User: The target is a nonstructural protein from an unclassified member of the Microviridae, possibly just one domain of it. What site does my nanobody face?

Target: MIYKIYSIFDAKVEAYLAPIFLRSHGEAIRSFEGAALDEKSQFHRNAEDYTLFHLGEFDDSTALFQMEMIPVPLAKAHEVLARQASAA

Starting nanobody: QVQLQESGGGLVQAGDSLRLSCTTSGSTFIIYATGWFRQAPGEEREFGASITRDGITEYADSVKGRFTISRDNAKNTVYLQMNSLKAEDTAVYYCAAIIGFATSKEEAYDYWGQGTQVTVSS

The predicted pose of the binder on its target:
Amino acid sequence: MIYKIYSIFDAKVEAYLAPIFLRSHGEAIRSFEGAALDEKSQFHRNAEDYTLFHLGEFDDSTALFQMEMIPVPLAKAHEVLARQASAA
Amino acid sequence: QVQLQESGGGLVQAGDSLRLSCTTSGSTFIIYATGWFRQAPGEEREFGASITRDGITEYADSVKGRFTISRDNAKNTVYLQMNSLKAEDTAVYYCAAIIGFATSKEEAYDYWGQGTQVTVSS
């Protein structure tokens, strides 16, 4: 099976959080948006600092990674919050 | 592909402590966060606490300061240390795992245990 690899960059700390493994960009974006809209989450409280990235893929049948040359941005937490505020 | 098993529930008196365990098996590398939810009789299931792979913790206000979530990666186990228990803590406690980003919303959790009963007598 091929997993897509994602992480969140924290601009304040200048570091990426532990990677996660999902099947699609859509799934990753939905999960990130749900977390950013959760008032209890750090992605809500400090939304200006967090960006979701695609890092690459992992194939569990070969143990091989195929990584992006550089992380590819997919979504920013503050933009998720701005869209929710506009729709309200 | 991921299985969760709770243990450590039981009957205790108010003011006592109890430690719950959640052991995971299967494809555990996909788990980003593990959480505890609880459901009292006649109530909806509510968020208690969560811990991410990064060690980031979140607590519901009702348990903050009394409950501590922790993890032991070598044992694939997440613990909920419950101190200063009250009768209102009586519930079935569920362990849950999420492969996406951590949240307090139960509908985002992908895998669930069977639950363990905690009863606090006054």

Expert: The target's site combines strand residues such as Ile8, Ile20 and Phe21, helix residues such as Glu27 and Ser31, and loops carrying Ala18 and Asp38. All structures and binding effects here are computed, not measured. Numbering is sequential along each chain, with no antibody scheme. Each mutant is compared with the baseline, the best design so far.

User: Does Thr52→Ser + Ile99→Leu reduce the binder's affinity?

Expert: No, predicted affinity stays about the same, and the baseline stands. Neither residue at CDR2 position 52 makes a lasting contact. In CDR3, Ile99 rests against target Leu22, while leucine only grazes that residue and its neighbours.

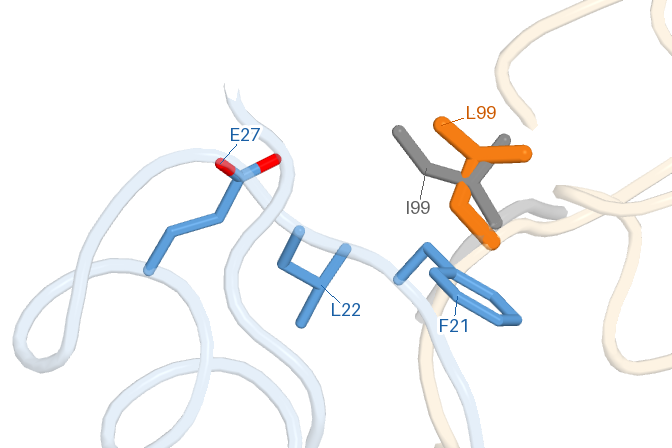
Ile99→Leu, with the old side chain gray, the new one orange, and target Phe21, Leu22 and Glu27 blue. Dashes in these pictures mark polar contacts in a single prediction; only those that persist from model to model count as bonds in the text.

User: Would Ile99→Lys be expected to raise or lower binding?

Expert: Raise it, the prediction says, so this becomes the baseline. Lysine gives up target Leu22 and sits near the similarly charged Arg23, while binder Phe101 gains contact with target Phe43. These contacts don't readily explain the improvement.

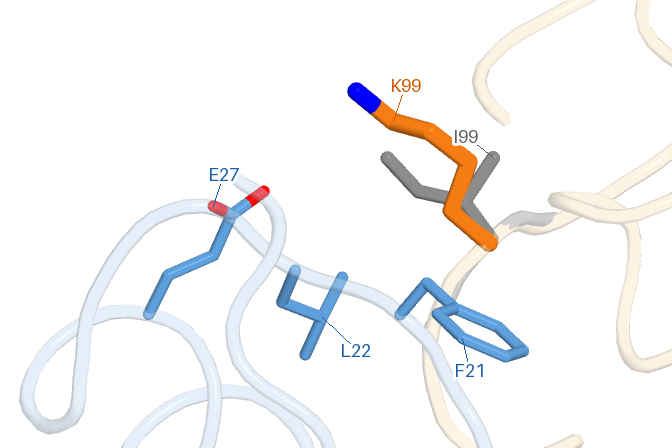
Ile99→Lys beside target Phe21, Leu22 and Glu27.

User: Is Phe101→Trp + Ala102→Glu harmful or helpful to the complex?

Expert: Very helpful in the model, and both swaps carry forward. Trp101 keeps phenylalanine's contacts with target Ile8, Ile20, Ser31, Phe32, Phe43 and Leu52, including a backbone hydrogen bond to Ser31, and adds Tyr6 and Ala28. Glu102 lies against target Gly34 and Ala35, where alanine only brushes Ala35. Binder Thr103 loses its hydrogen bond to target Asp38. The larger ring plausibly fills this hydrophobic pocket better, but neither swap can be credited alone.

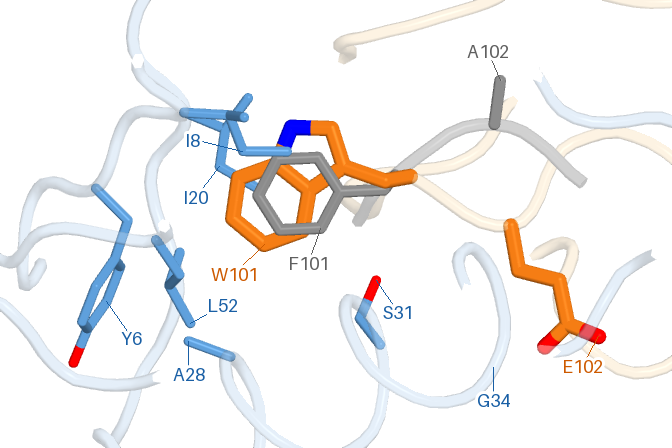
Phe101→Trp + Ala102→Glu among target Tyr6, Ile8, Ala28, Ser31 and Gly34.

User: Does Tyr32→Ser + Gly100→Leu help or hurt?

Expert: It hurts predicted binding badly. Serine in CDR1 still touches target Ile20, and leucine meets target Leu22, Glu27 and Ser31, where glycine makes little contact. Losing the aromatic ring or glycine's flexibility might outweigh that added packing.

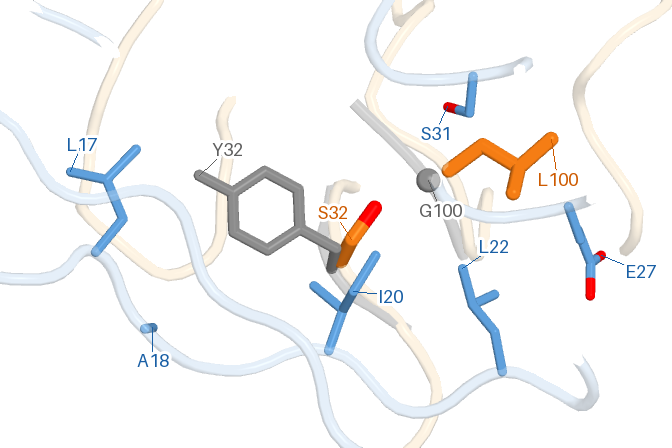
Tyr32→Ser + Gly100→Leu near target Ile20, Leu22, Glu27 and Ser31.

User: Would the nanobody bind better or worse after Tyr32→Glu?

Expert: Far worse, by prediction. Contact with target Ile20 persists, but a charge probably suits that hydrophobic side chain less than a ring does. Binder Glu102 also leaves target Gly34 and Ala35, although binder Thr103 regains its hydrogen bond.

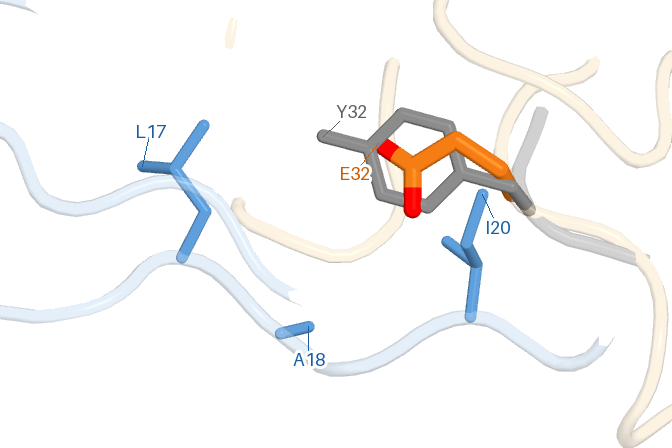
Tyr32→Glu beside target Leu17, Ala18 and Ile20.

User: Does Lys99→Ser + Ser104→Asp reduce affinity?

Expert: No, computed affinity is roughly unchanged, so the baseline stays. In that baseline, Lys99 forms a salt bridge with target Glu27, which serine loses. Asp104 trades a hydrogen bond to target Asp38 for a like-charge encounter. A new salt bridge from binder Lys105 to Asp38 may compensate.

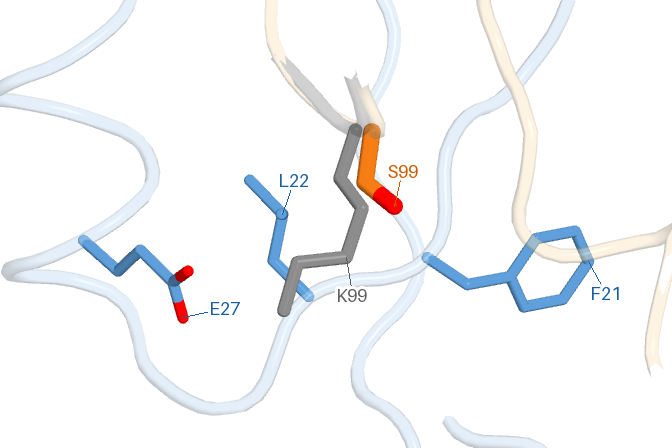
Lys99→Ser near target Phe21, Leu22 and Glu27.

User: Would Trp101→Thr raise or lower binding?

Expert: Lower it sharply, the model suggests. No reliable bound arrangement emerges. Threonine is presumably too small for the pocket that tryptophan fills.

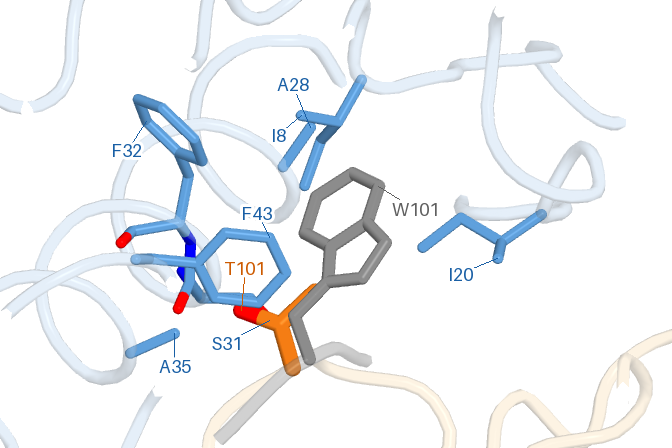
Trp101→Thr laid onto the baseline pose, with target Ile8, Ile20, Phe32 and Phe43.

User: Is Lys99→Asp harmful or helpful?

Expert: Harmful, in the prediction. Aspartate touches target Leu22, but replaces the salt bridge to Glu27 with two neighbouring negative charges, which probably repel.

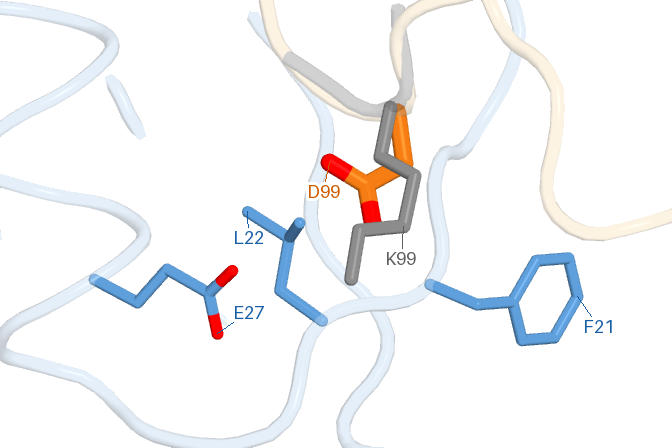
Lys99→Asp beside target Phe21, Leu22 and Glu27.

User: Does Asp54→Asn + Ile56→Thr help or hurt?

Expert: It greatly hurts modelled binding. Asp54 nestles against target Leu17 and Ala18 and hydrogen-bonds to the Ala18 backbone, while Ile56 meets target Gln42. Neither replacement holds a contact, and binder Glu102 loses its packing too. Contacts gained by binder Tyr32 and Thr103 apparently cannot make up for this.

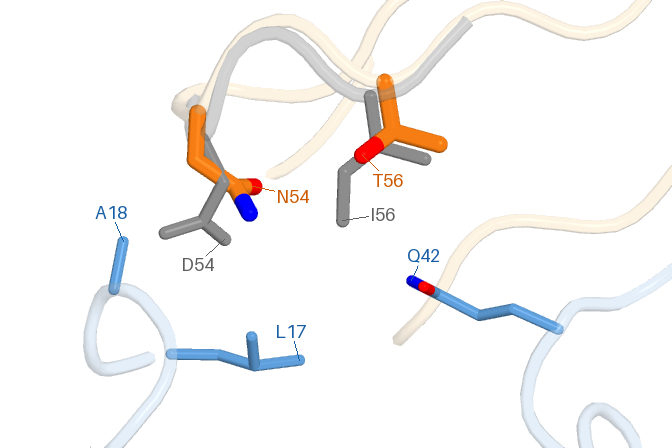
Asp54→Asn + Ile56→Thr near target Leu17, Ala18 and Gln42.

User: Would binding be better or worse after Asp54→Glu + Lys99→Tyr?

Expert: Much worse, according to the prediction. The longer Glu54 still touches target Ala18 but loses Leu17 and the backbone hydrogen bond. Tyr99 leans on target Leu22 and replaces the Glu27 salt bridge with a hydrogen bond. Binder Phe29 also loses target Phe58. Either swap could be responsible.

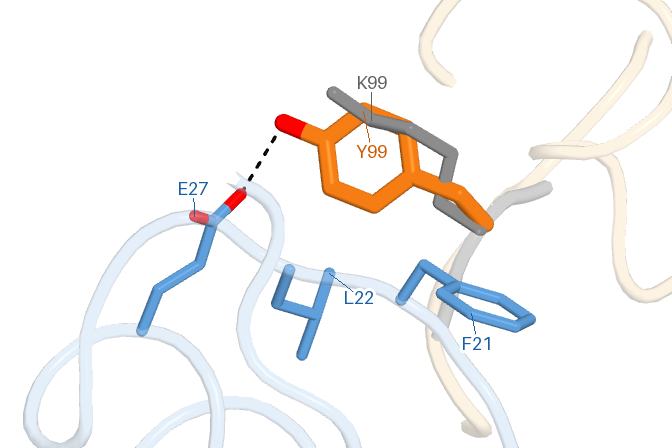
Lys99→Tyr beside target Phe21, Leu22 and Glu27.

User: Does Phe29→Ile + Ser104→Ala reduce affinity?

Expert: Yes, predicted affinity falls steeply. Phe29 in CDR1 sits among target Tyr3, Phe21 and Phe58, whereas isoleucine reaches only Phe21. Ala104 lacks serine's hydroxyl but bonds to target Asp38 through its backbone. Lost aromatic packing is a plausible cause, though the swaps aren't separated.

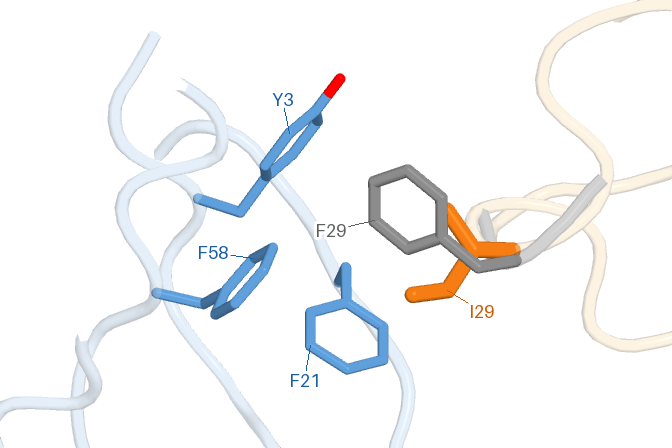
Phe29→Ile among target Tyr3, Phe21 and Phe58.

User: Would Asp54→Tyr be expected to raise or lower binding?

Expert: A large drop is expected. Tyrosine retains contact with target Ala18 but loses the hydrogen bond to that residue's backbone and the Leu17 contact, suggesting that this loop suits a short carboxylate.

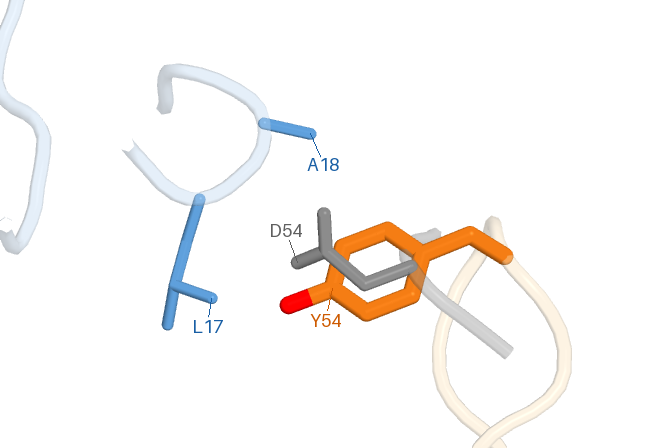
Asp54→Tyr beside target Leu17 and Ala18.

User: Is Phe29→Ile + Arg53→Gly harmful or helpful?

Expert: Very harmful to the modelled complex. Isoleucine only skims target Phe21 and Phe58, and glycine drops arginine's contact with target Ala18. Binder Asp54 also loses its packing, perhaps because glycine loosens CDR2.

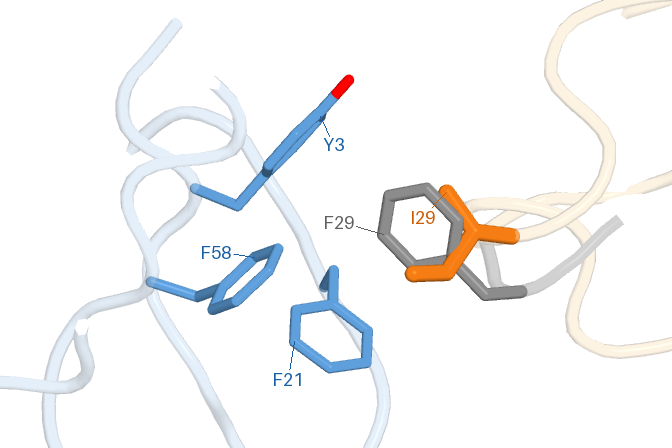
Phe29→Ile near target Tyr3, Phe21 and Phe58.

User: Does Trp101→Ser + Glu102→Gln help or hurt?

Expert: It hurts computed binding severely. The nanobody can't be placed with any certainty, so the new contacts are unknown. Serine, like threonine, probably leaves the hydrophobic pocket unfilled, though glutamine may contribute too.

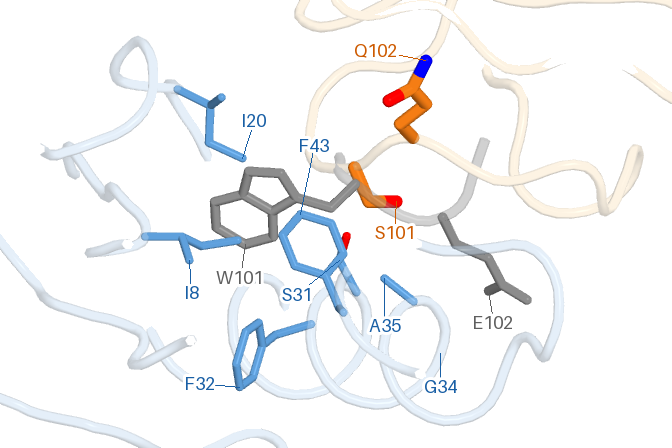
Trp101→Ser + Glu102→Gln laid onto the baseline pose, with target Ile8, Phe32, Gly34 and Ala35.

User: Would the nanobody bind better or worse after Arg53→Leu + Glu58→Gln?

Expert: Better, the model predicts, and this mutant becomes the baseline. Leucine preserves arginine's contact with target Ala18. Glu58 sits near the negative target Asp38, while neutral glutamine hydrogen-bonds to the backbone of target Lys40. Relieved repulsion may contribute, though either swap could matter.

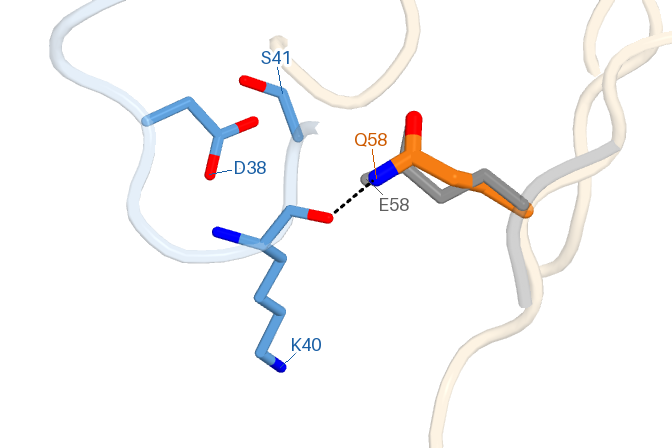
Glu58→Gln beside target Asp38, Lys40 and Ser41.

User: Does Ile56→Glu + Trp101→Asn reduce affinity?

Expert: Yes, predicted affinity drops a long way, and there is no trustworthy pose to inspect. In the baseline, Ile56 rests on target Gln42 and Trp101 fills the pocket. Small, polar asparagine probably can't replace that ring, but the two swaps' effects aren't separable.

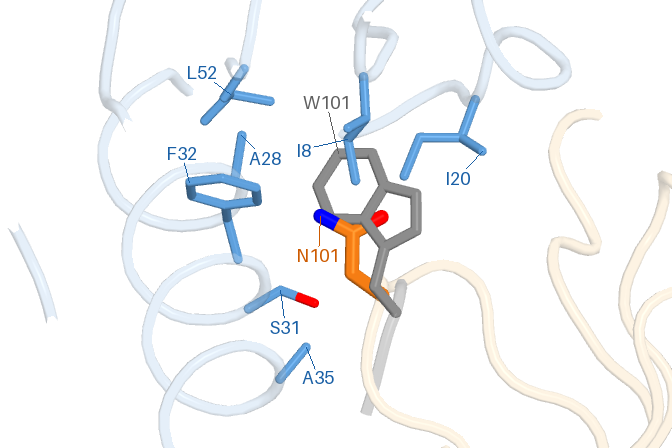
Trp101→Asn laid onto the baseline pose, with target Ile8, Ile20, Phe32 and Leu52.

User: Which design is best overall?

Expert: The one carrying Ile99→Lys + Phe101→Trp + Ala102→Glu + Arg53→Leu + Glu58→Gln. It is predicted to bind far better than the start, with a confidently modelled interface.

Final nanobody: QVQLQESGGGLVQAGDSLRLSCTTSGSTFIIYATGWFRQAPGEEREFGASITLDGITQYADSVKGRFTISRDNAKNTVYLQMNSLKAEDTAVYYCAAIKGWETSKEEAYDYWGQGTQVTVSS

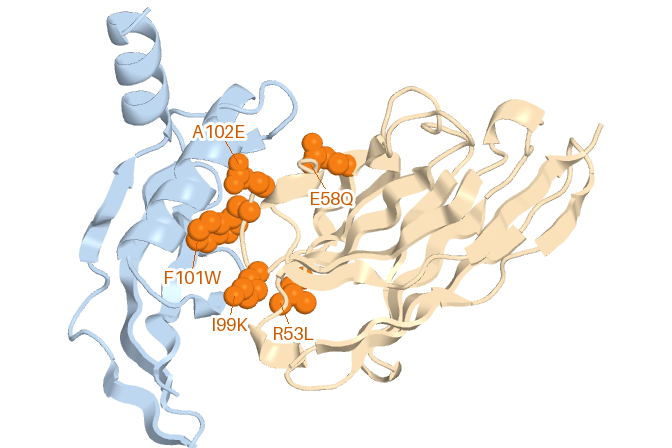
The whole final complex, with the target pale blue, the binder pale orange, and side chains that differ from the start as orange spheres.

User: What does this target want from a binder?

Expert: The predictions favor a large aromatic at binder position 101, in the pocket lined by target Ile8, Ile20, Phe32 and Leu52. They also favor rings in CDR1, with Phe29 among the target's aromatic residues and Tyr32 on target Ile20. In CDR2, they prefer the short Asp54 bonded to the backbone of target Ala18.

Around that core, the best design has Leu53 on target Ala18, Ile56 on target Gln42, a neutral Gln58 by target Lys40, Lys99 paired with target Glu27, Glu102 against the target's helix, and Ser104 bonded to target Asp38. Several of these are only changed in pairs, so their individual worth is uncertain.

The predictions argue against small polar residues at binder position 101, removing the rings at 29 or 32, replacing Asp54, and putting a negative charge at 99.